Mutations in a minibinder against a Hallerella nucleotidyltransferase family protein

The target is a nucleotidyltransferase family protein from Hallerella.

Target sequence: MTAKMQITPTALGISEKSMAILLQILNAQPHICYAKIFGSREKGNYKEGSDIDLCLFVDNEFPIKNKLHMMRAFEESSLPYKVDLLIFSELQNENLKEHIELVGKTIYERAN

Starting binder sequence: SKERIEILAAFIMPDNIVVLLIEDKNTGEKYFLIMPKEEFDKFIEALKKKAKVEKKQKEPDEYRYTVTYP

Modelled complex:
């Protein structure tokens, strides 16, 4: 068993198949410790076509090539949504960082 | 225990990965598990020793497993 993720799919408006695609792409990256959805989907005020705001919590060394590879994987996938990808350690706005940590919904955890 | 978990869906993904949608029968909570296909196949074989396992294909890459315990 490689990873276990707790989710509340109905609160996020993301189908089970779309969630499986997200998780497969996240699990393909060895540096991701966990990932949170924030923004409109976290708040529950999303529209059908709303973007997925995704924040990655990574080991201290997450090369830009890994981020670009993930962005390409999302674009080449069958996901019907655009994924807006942020790396937590790269954020400079402290209020945003605190917001994401406190209210973001964890959809992926690497560690057992 | 292991008998408290049901497999609601299994998605066969690229790169020999399976994503499972699991229900914890004790809490009613649903969650996803990700594992190599090899590990999933072993898990299913172990389940078959304790229960009846029925497999239905829903989509080319999606299956439902119904587990009936004695």
């Amino acid at each position: 068993m490689t990873a276990k993720m707790q989710i509340t799919p109905t609160a996020l408006g993301i189908s089970e198949k779309s969630m499986a695609i997200l998780l497969q792409i996240l699990n393909a990256q060895p540096h991701i410790c966990y990932a949170k959805i924030f923004g409109s989907r976290e708040k529950g005020n999303y529209k059908e076509g709303s973007d997925i705001d995704l924040c990655l919590f990574v080991d201290n060394e997450f090369p830009i090539k890994n981020k670009l590879h993930m962005m390409r994987a999302f674009e080449e996938s069958s996901l019907p949504y655009k994924v807006d990808l942020l790396i937590f350690s790269e954020l400079q706005n402290e209020n945003l960082k605190e917001h994401i940590e406190l209210v973001g919904k964890t959809i992926y955890e690497r560690a057992n | 225990s292991k008998e408290r978990i049901e497999i609601l869906a299994a998605f066969i993904m690229p790169d020999n990965i399976v994503v499972l949608l699991i229900e914890d029968k004790n809490t009613g909570e649903k969650y996803f598990l990700i594992m190599p296909k090899e590990e999933f196949d072993k898990f299913i074989e172990a389940l078959k020793k304790k229960a009846k396992v029925e497999k239905k294909q829903k989509e080319p890459d999606e299956y439902r497993y119904t587990v009936t315990y004695p």

All structures and outcomes described here are computed rather than measured, and real binding may differ.

The first variant changes K to A at position 30, in the binder's third strand, where the lysine only grazes target I7. The mutation is best regarded as neutral for predicted binding, and the starting design remains the parent. A30 lightly brushes target M5, Q6 and I7, and binder L21 gains contact with I7. The lysine side chain appears to contribute little.

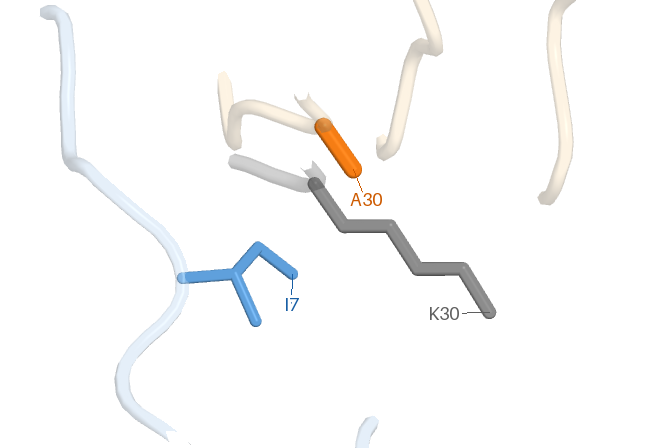
K to A at position 30 beside target I7, with the old side chain in gray, the new one in orange and the target in blue. Each close-up shows one of several predicted models, with close polar atoms joined by dashes; the description keeps to bonds found in a majority of the models.

On the same strand, Y to W at position 31 replaces a tyrosine that rests against target K4. Predicted binding is essentially unchanged, and the parent is retained. W31 spreads across target K4, M5 and Q6, but the wider coverage of the larger ring brings no evident benefit.

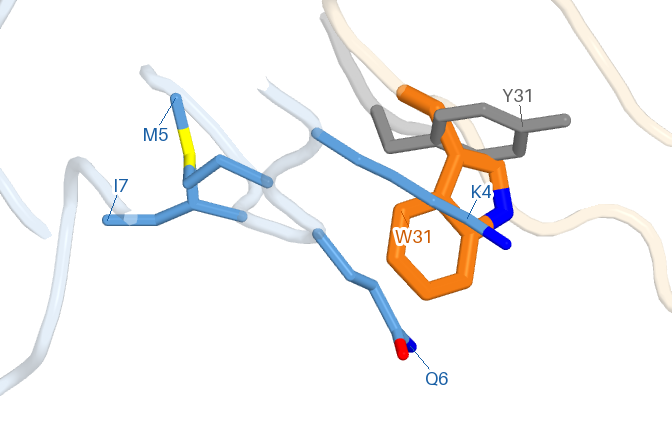
Y to W at position 31, with target K4, M5, Q6 and I7.

The next variant combines F to N at position 11 with L to I at position 21. Binder F11, in the first strand, lies against E16, K17 and A20 of a target helix, while L21, in the second, meets target E16. This form is predicted to grip the target far less tightly and is discarded. The binder can no longer be placed reliably, so its new contacts are unknown. Losing the aromatic ring is a plausible cause, but this variant cannot separate the two mutations.

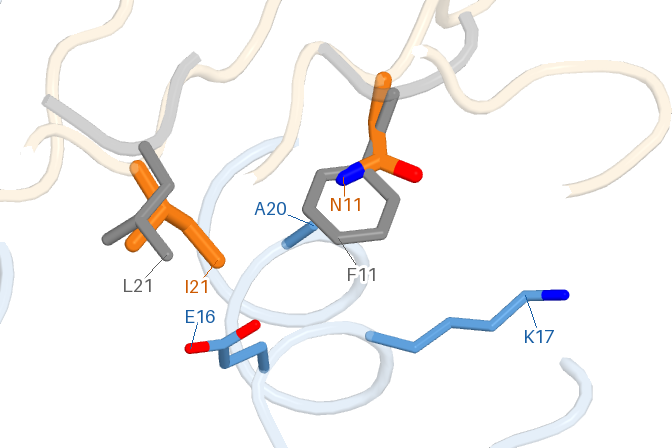
F to N at position 11 and L to I at position 21, with target E16, K17 and A20.

Another pair is M to F at position 13 and E to K at position 23. Binder M13, in the first strand, contacts target A20, I21 and Q24, whereas E23, in the second, has no lasting partner on the target. The pair is expected to give a tighter binder and becomes the parent. F13 meets the same residues as the methionine, K23 stays uninvolved, and binder D15, in a loop, gains a hydrogen bond to target Q24. A rigid ring may cover this patch better than a flexible chain, although neither mutation can be credited alone.

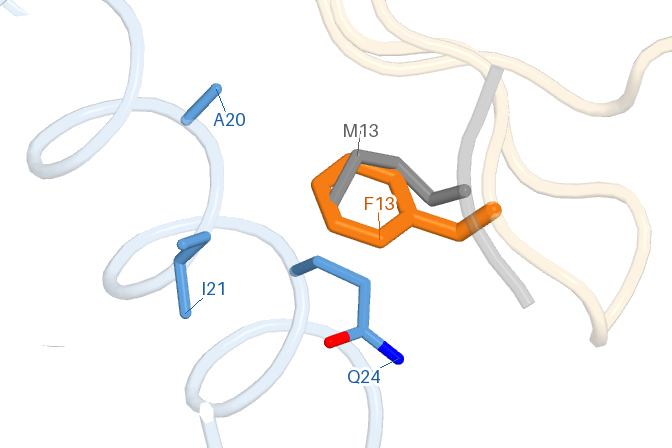
M to F at position 13, with target A20, I21 and Q24.

F to R at position 11 exchanges the ring lying over target E16, K17 and A20 for a positively charged side chain. This is a predicted loss for binding and is not kept. R11 retains contact only with target K17, placing like charges close together, while binder F32 gains contact with target I7. Reduced nonpolar coverage probably explains the loss, perhaps with some repulsion.

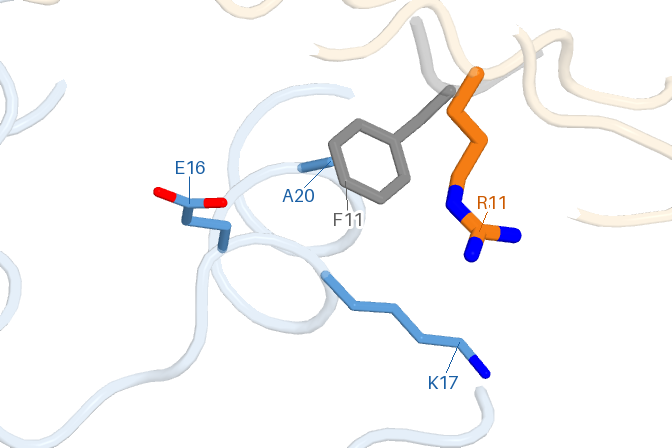
F to R at position 11, with target E16, K17 and A20.

In the third strand, L to S at position 33 replaces a leucine that leans on target M5 in the parent. The mutation counts as an upgrade to predicted binding and is carried forward. S33 only skims target T2 and A3, so the contacts do not explain the gain. A small polar residue may simply be easier to accommodate beside the start of the target chain.

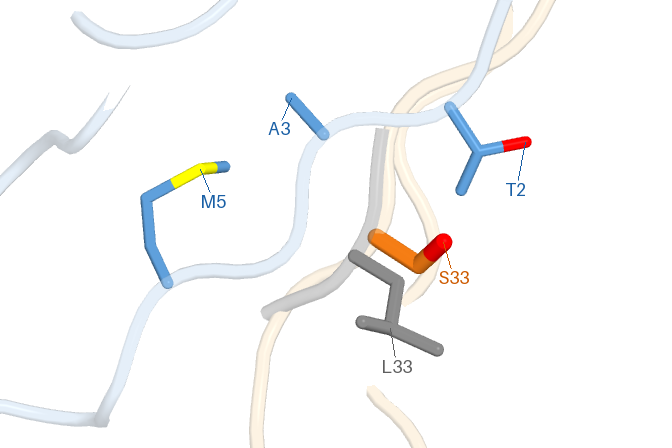
L to S at position 33, with target T2, A3 and M5.

F to T at position 32 alters a third-strand residue whose backbone hydrogen bonds to that of target M5 and whose side chain contacts target I7, M19 and L23. Modelled binding deteriorates sharply, and the parent stands. T32 keeps the hydrogen bond and touches I7 and L23, but no longer reaches M19. Threonine is probably too small for this hydrophobic surface, and a salt bridge gained between binder D61 and target K17 does not compensate.

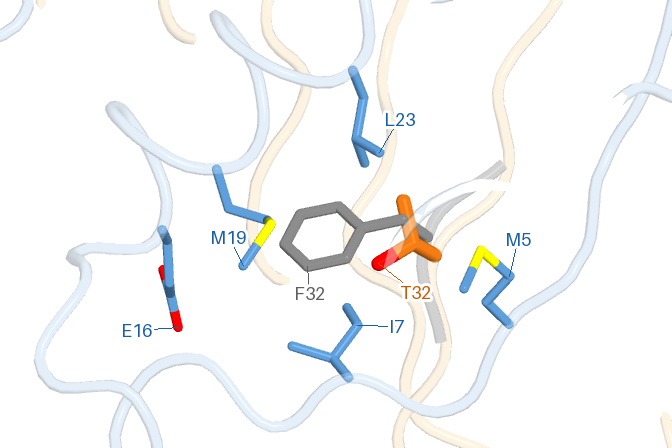
F to T at position 32, with target M5, I7, E16, M19 and L23.

L to I at position 21, now made alone, reshapes a side chain that touches target I7 and E16. This form is expected to hold the target less tightly and is dropped. Binder I21 keeps E16 but loses I7, suggesting that branching nearer the backbone shortens its useful reach. The loss is smaller than in the earlier double variant, which implies that F to N at position 11 added harm there.

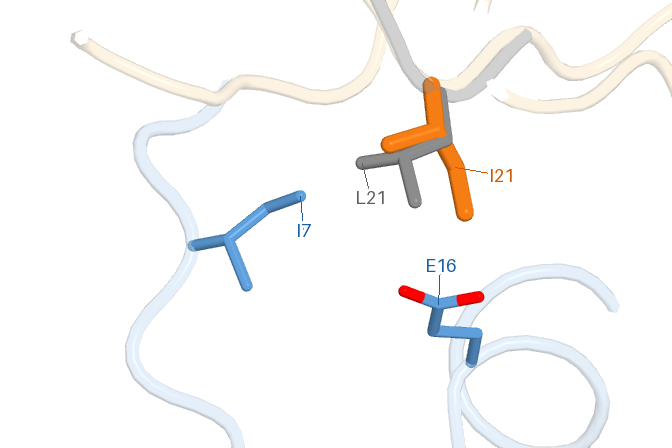
L to I at position 21, with target I7 and E16.

In the second strand, I to T at position 17 replaces an isoleucine that sits against target Q24. The mutation is predicted to make the binder tighter than the parent and is adopted. T17 also sits against Q24, with no new hydrogen bond apparent. Threonine keeps the branched shape of isoleucine while being smaller and more polar, which may suit the neighboring glutamine amide.

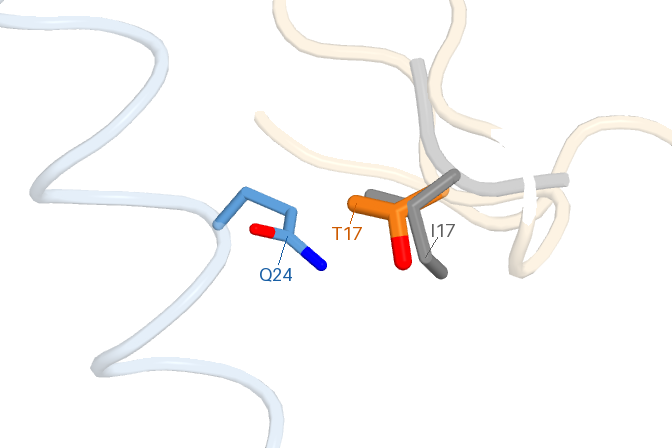
I to T at position 17, with target Q24.

T to Q at position 17 then lengthens the side chain facing target Q24. This is a computed loss for binding, so the threonine stays. Q17 makes only glancing contact with target Q24 and N27, and binder I34 loses touch with target Y108. Polarity alone seems insufficient here, and a long, flexible chain may settle less well than a compact one.

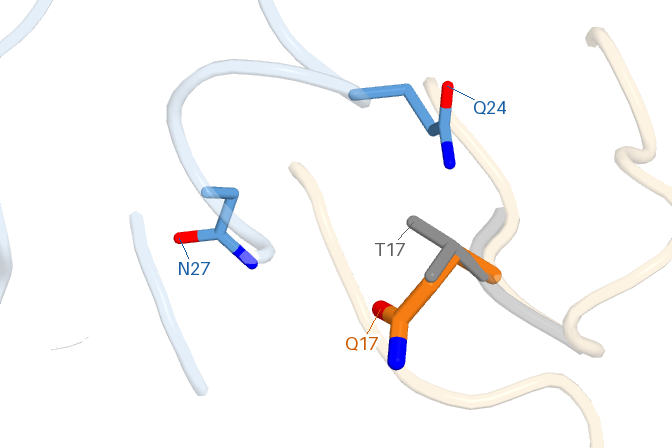
T to Q at position 17, with target Q24 and N27.

E to G at position 29 removes a third-strand side chain that has no consistent contact with the target. The mutation can be considered neutral for predicted binding and is not retained. G29 is equally uninvolved, as expected for a position outside the binding surface.

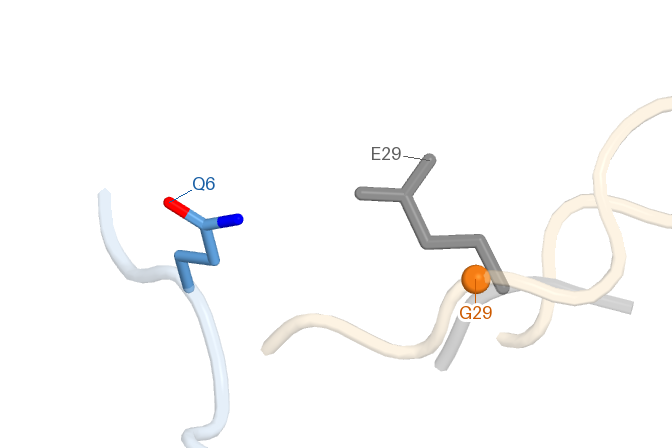
E to G at position 29, with target Q6.

F to P at position 13 replaces the ring that covers target A20, I21 and Q24. Predicted binding falls steeply, and the variant is rejected. P13 reaches only Q24, which loses both its hydrogen bond to binder D15 and its contact with binder T17. Binder V19 now touches Q24 and binder E59 forms a salt bridge with target K17, without rescuing the design. Proline likely leaves the nonpolar patch uncovered and may also distort the strand.

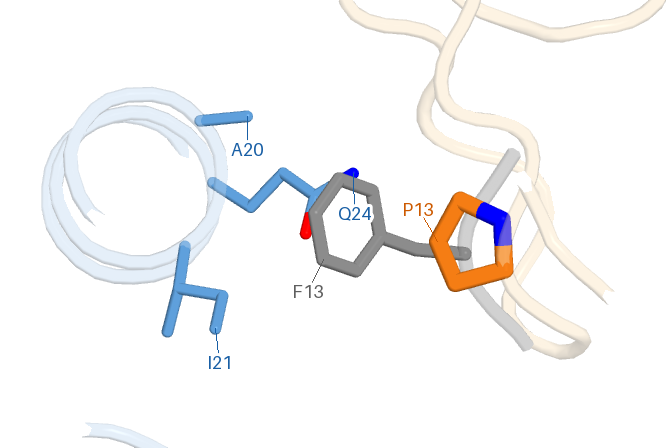
F to P at position 13, with target A20, I21 and Q24.

V to P at position 19 changes a second-strand residue in contact with target A20. The proline form has a weaker modelled grip and is set aside. P19 still meets A20, but binder T17 separates from target Q24, and binder I34 from target Y108. Binder D15 settles against Q24 and F32 against target E16, while binder E62 approaches the like charge of E16. These scattered shifts suggest that proline, which lacks a backbone amide hydrogen, disturbs the sheet.

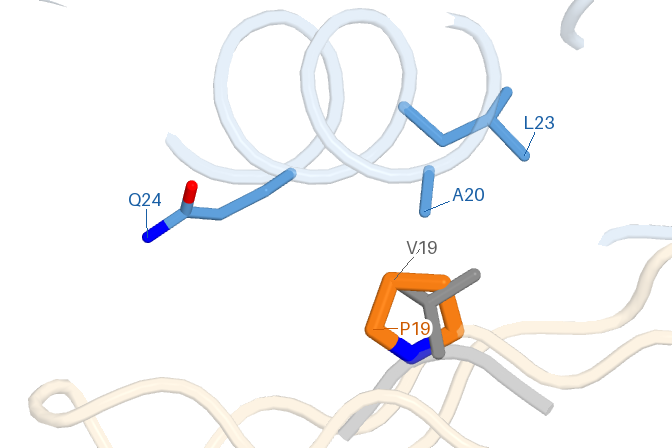
V to P at position 19, with target A20, L23 and Q24.

F to E at position 11 puts an acidic residue in place of the ring spanning target E16, K17 and A20. The result is expected to be a much looser binder than the parent and is not kept. E11 scarcely reaches K17 and A20, although binder V19 gains contact with target Q24 and binder E62 forms a salt bridge with K17. Since both charges do worse here, the site probably favors a broad nonpolar face against A20 and the hydrocarbon portions of E16 and K17.

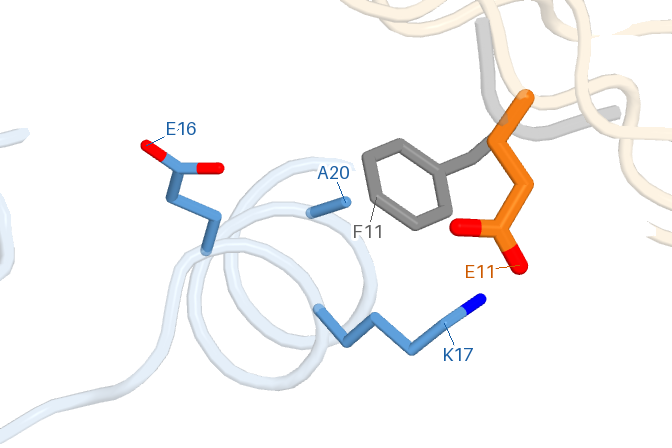
F to E at position 11, with target E16, K17 and A20.

E to D at position 29 shortens a side chain with no stable target partner while preserving its charge. The mutation is predicted to be binding-neutral, and the parent is unchanged. D29 also forms no lasting contact. Together with the glycine variant, this suggests that neither length nor charge matters much here.

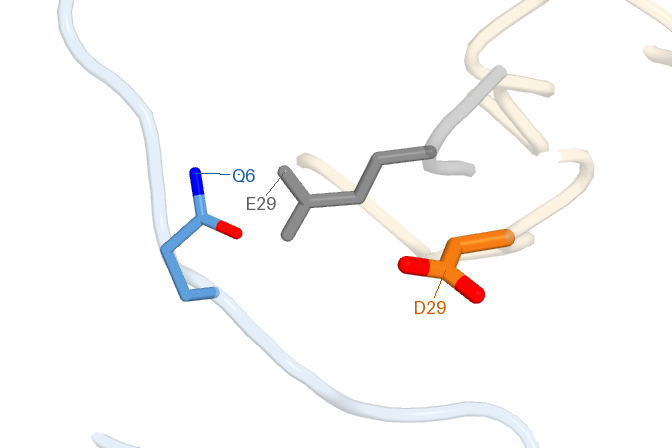
E to D at position 29, with target Q6.

T to N at position 17 substitutes a short amide for the threonine resting on target Q24. This amounts to a downgrade in predicted binding and is not adopted. N17 has no persistent target contact, and binder I34 trades target L23 and Y108 for Q24, while binder D61 gains a salt bridge with target K17. As both amides fall short of threonine, branching close to the backbone may be what holds this contact in place.

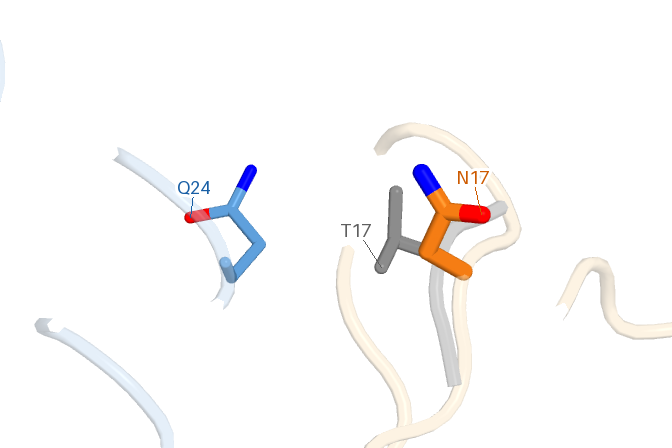
T to N at position 17, with target Q24.

F to L at position 13 swaps the aromatic ring over target A20, I21 and Q24 for an aliphatic side chain. Computed binding worsens greatly, and the phenylalanine stays. L13 touches only Q24, and an added contact between binder D15 and Q24 does not make up the difference. Methionine and phenylalanine both reach A20 and I21, whereas leucine and proline do not, so reach appears to matter beyond hydrophobicity alone.

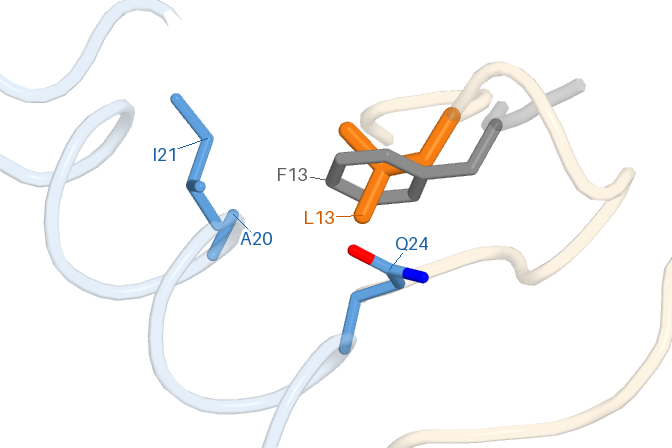
F to L at position 13, with target A20, I21 and Q24.

The best design carries M to F at position 13, I to T at position 17, E to K at position 23 and L to S at position 33. It is predicted to bind far better than the starting design, with a confidently modelled interface.

Final binder sequence: SKERIEILAAFIFPDNTVVLLIKDKNTGEKYFSIMPKEEFDKFIEALKKKAKVEKKQKEPDEYRYTVTYP

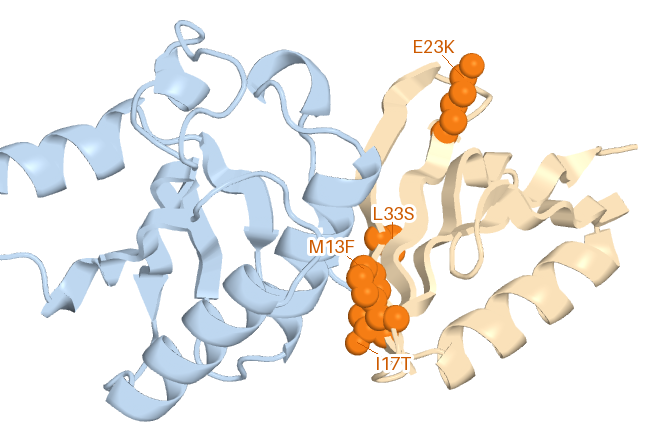
The final complex, with the target in pale blue, the binder in pale orange and the side chains that differ from the start as orange spheres.

The predictions favor an interface carried by large aromatic side chains at binder positions 11, 13 and 32. F11 and F13 cover the target helix around A20, while F32 lies against target M19 and L23 and pairs with the backbone of target M5. Target Q24 is best served by a compact, branched threonine at position 17, alongside a hydrogen bond from binder D15. Supporting contacts run from binder V19 to target A20, L21 to E16, Y31 to K4, and I34 to L23, N27 and Y108. Serine is preferred to leucine at position 33, and positions 29 to 31 tolerate the changes tried. The predictions disfavor charge at position 11, shorter side chains at 13 and 32, amides at 17, isoleucine at 21, and proline at 13 or 19. Salt bridges gained with target K17 do not offset lost close contact elsewhere.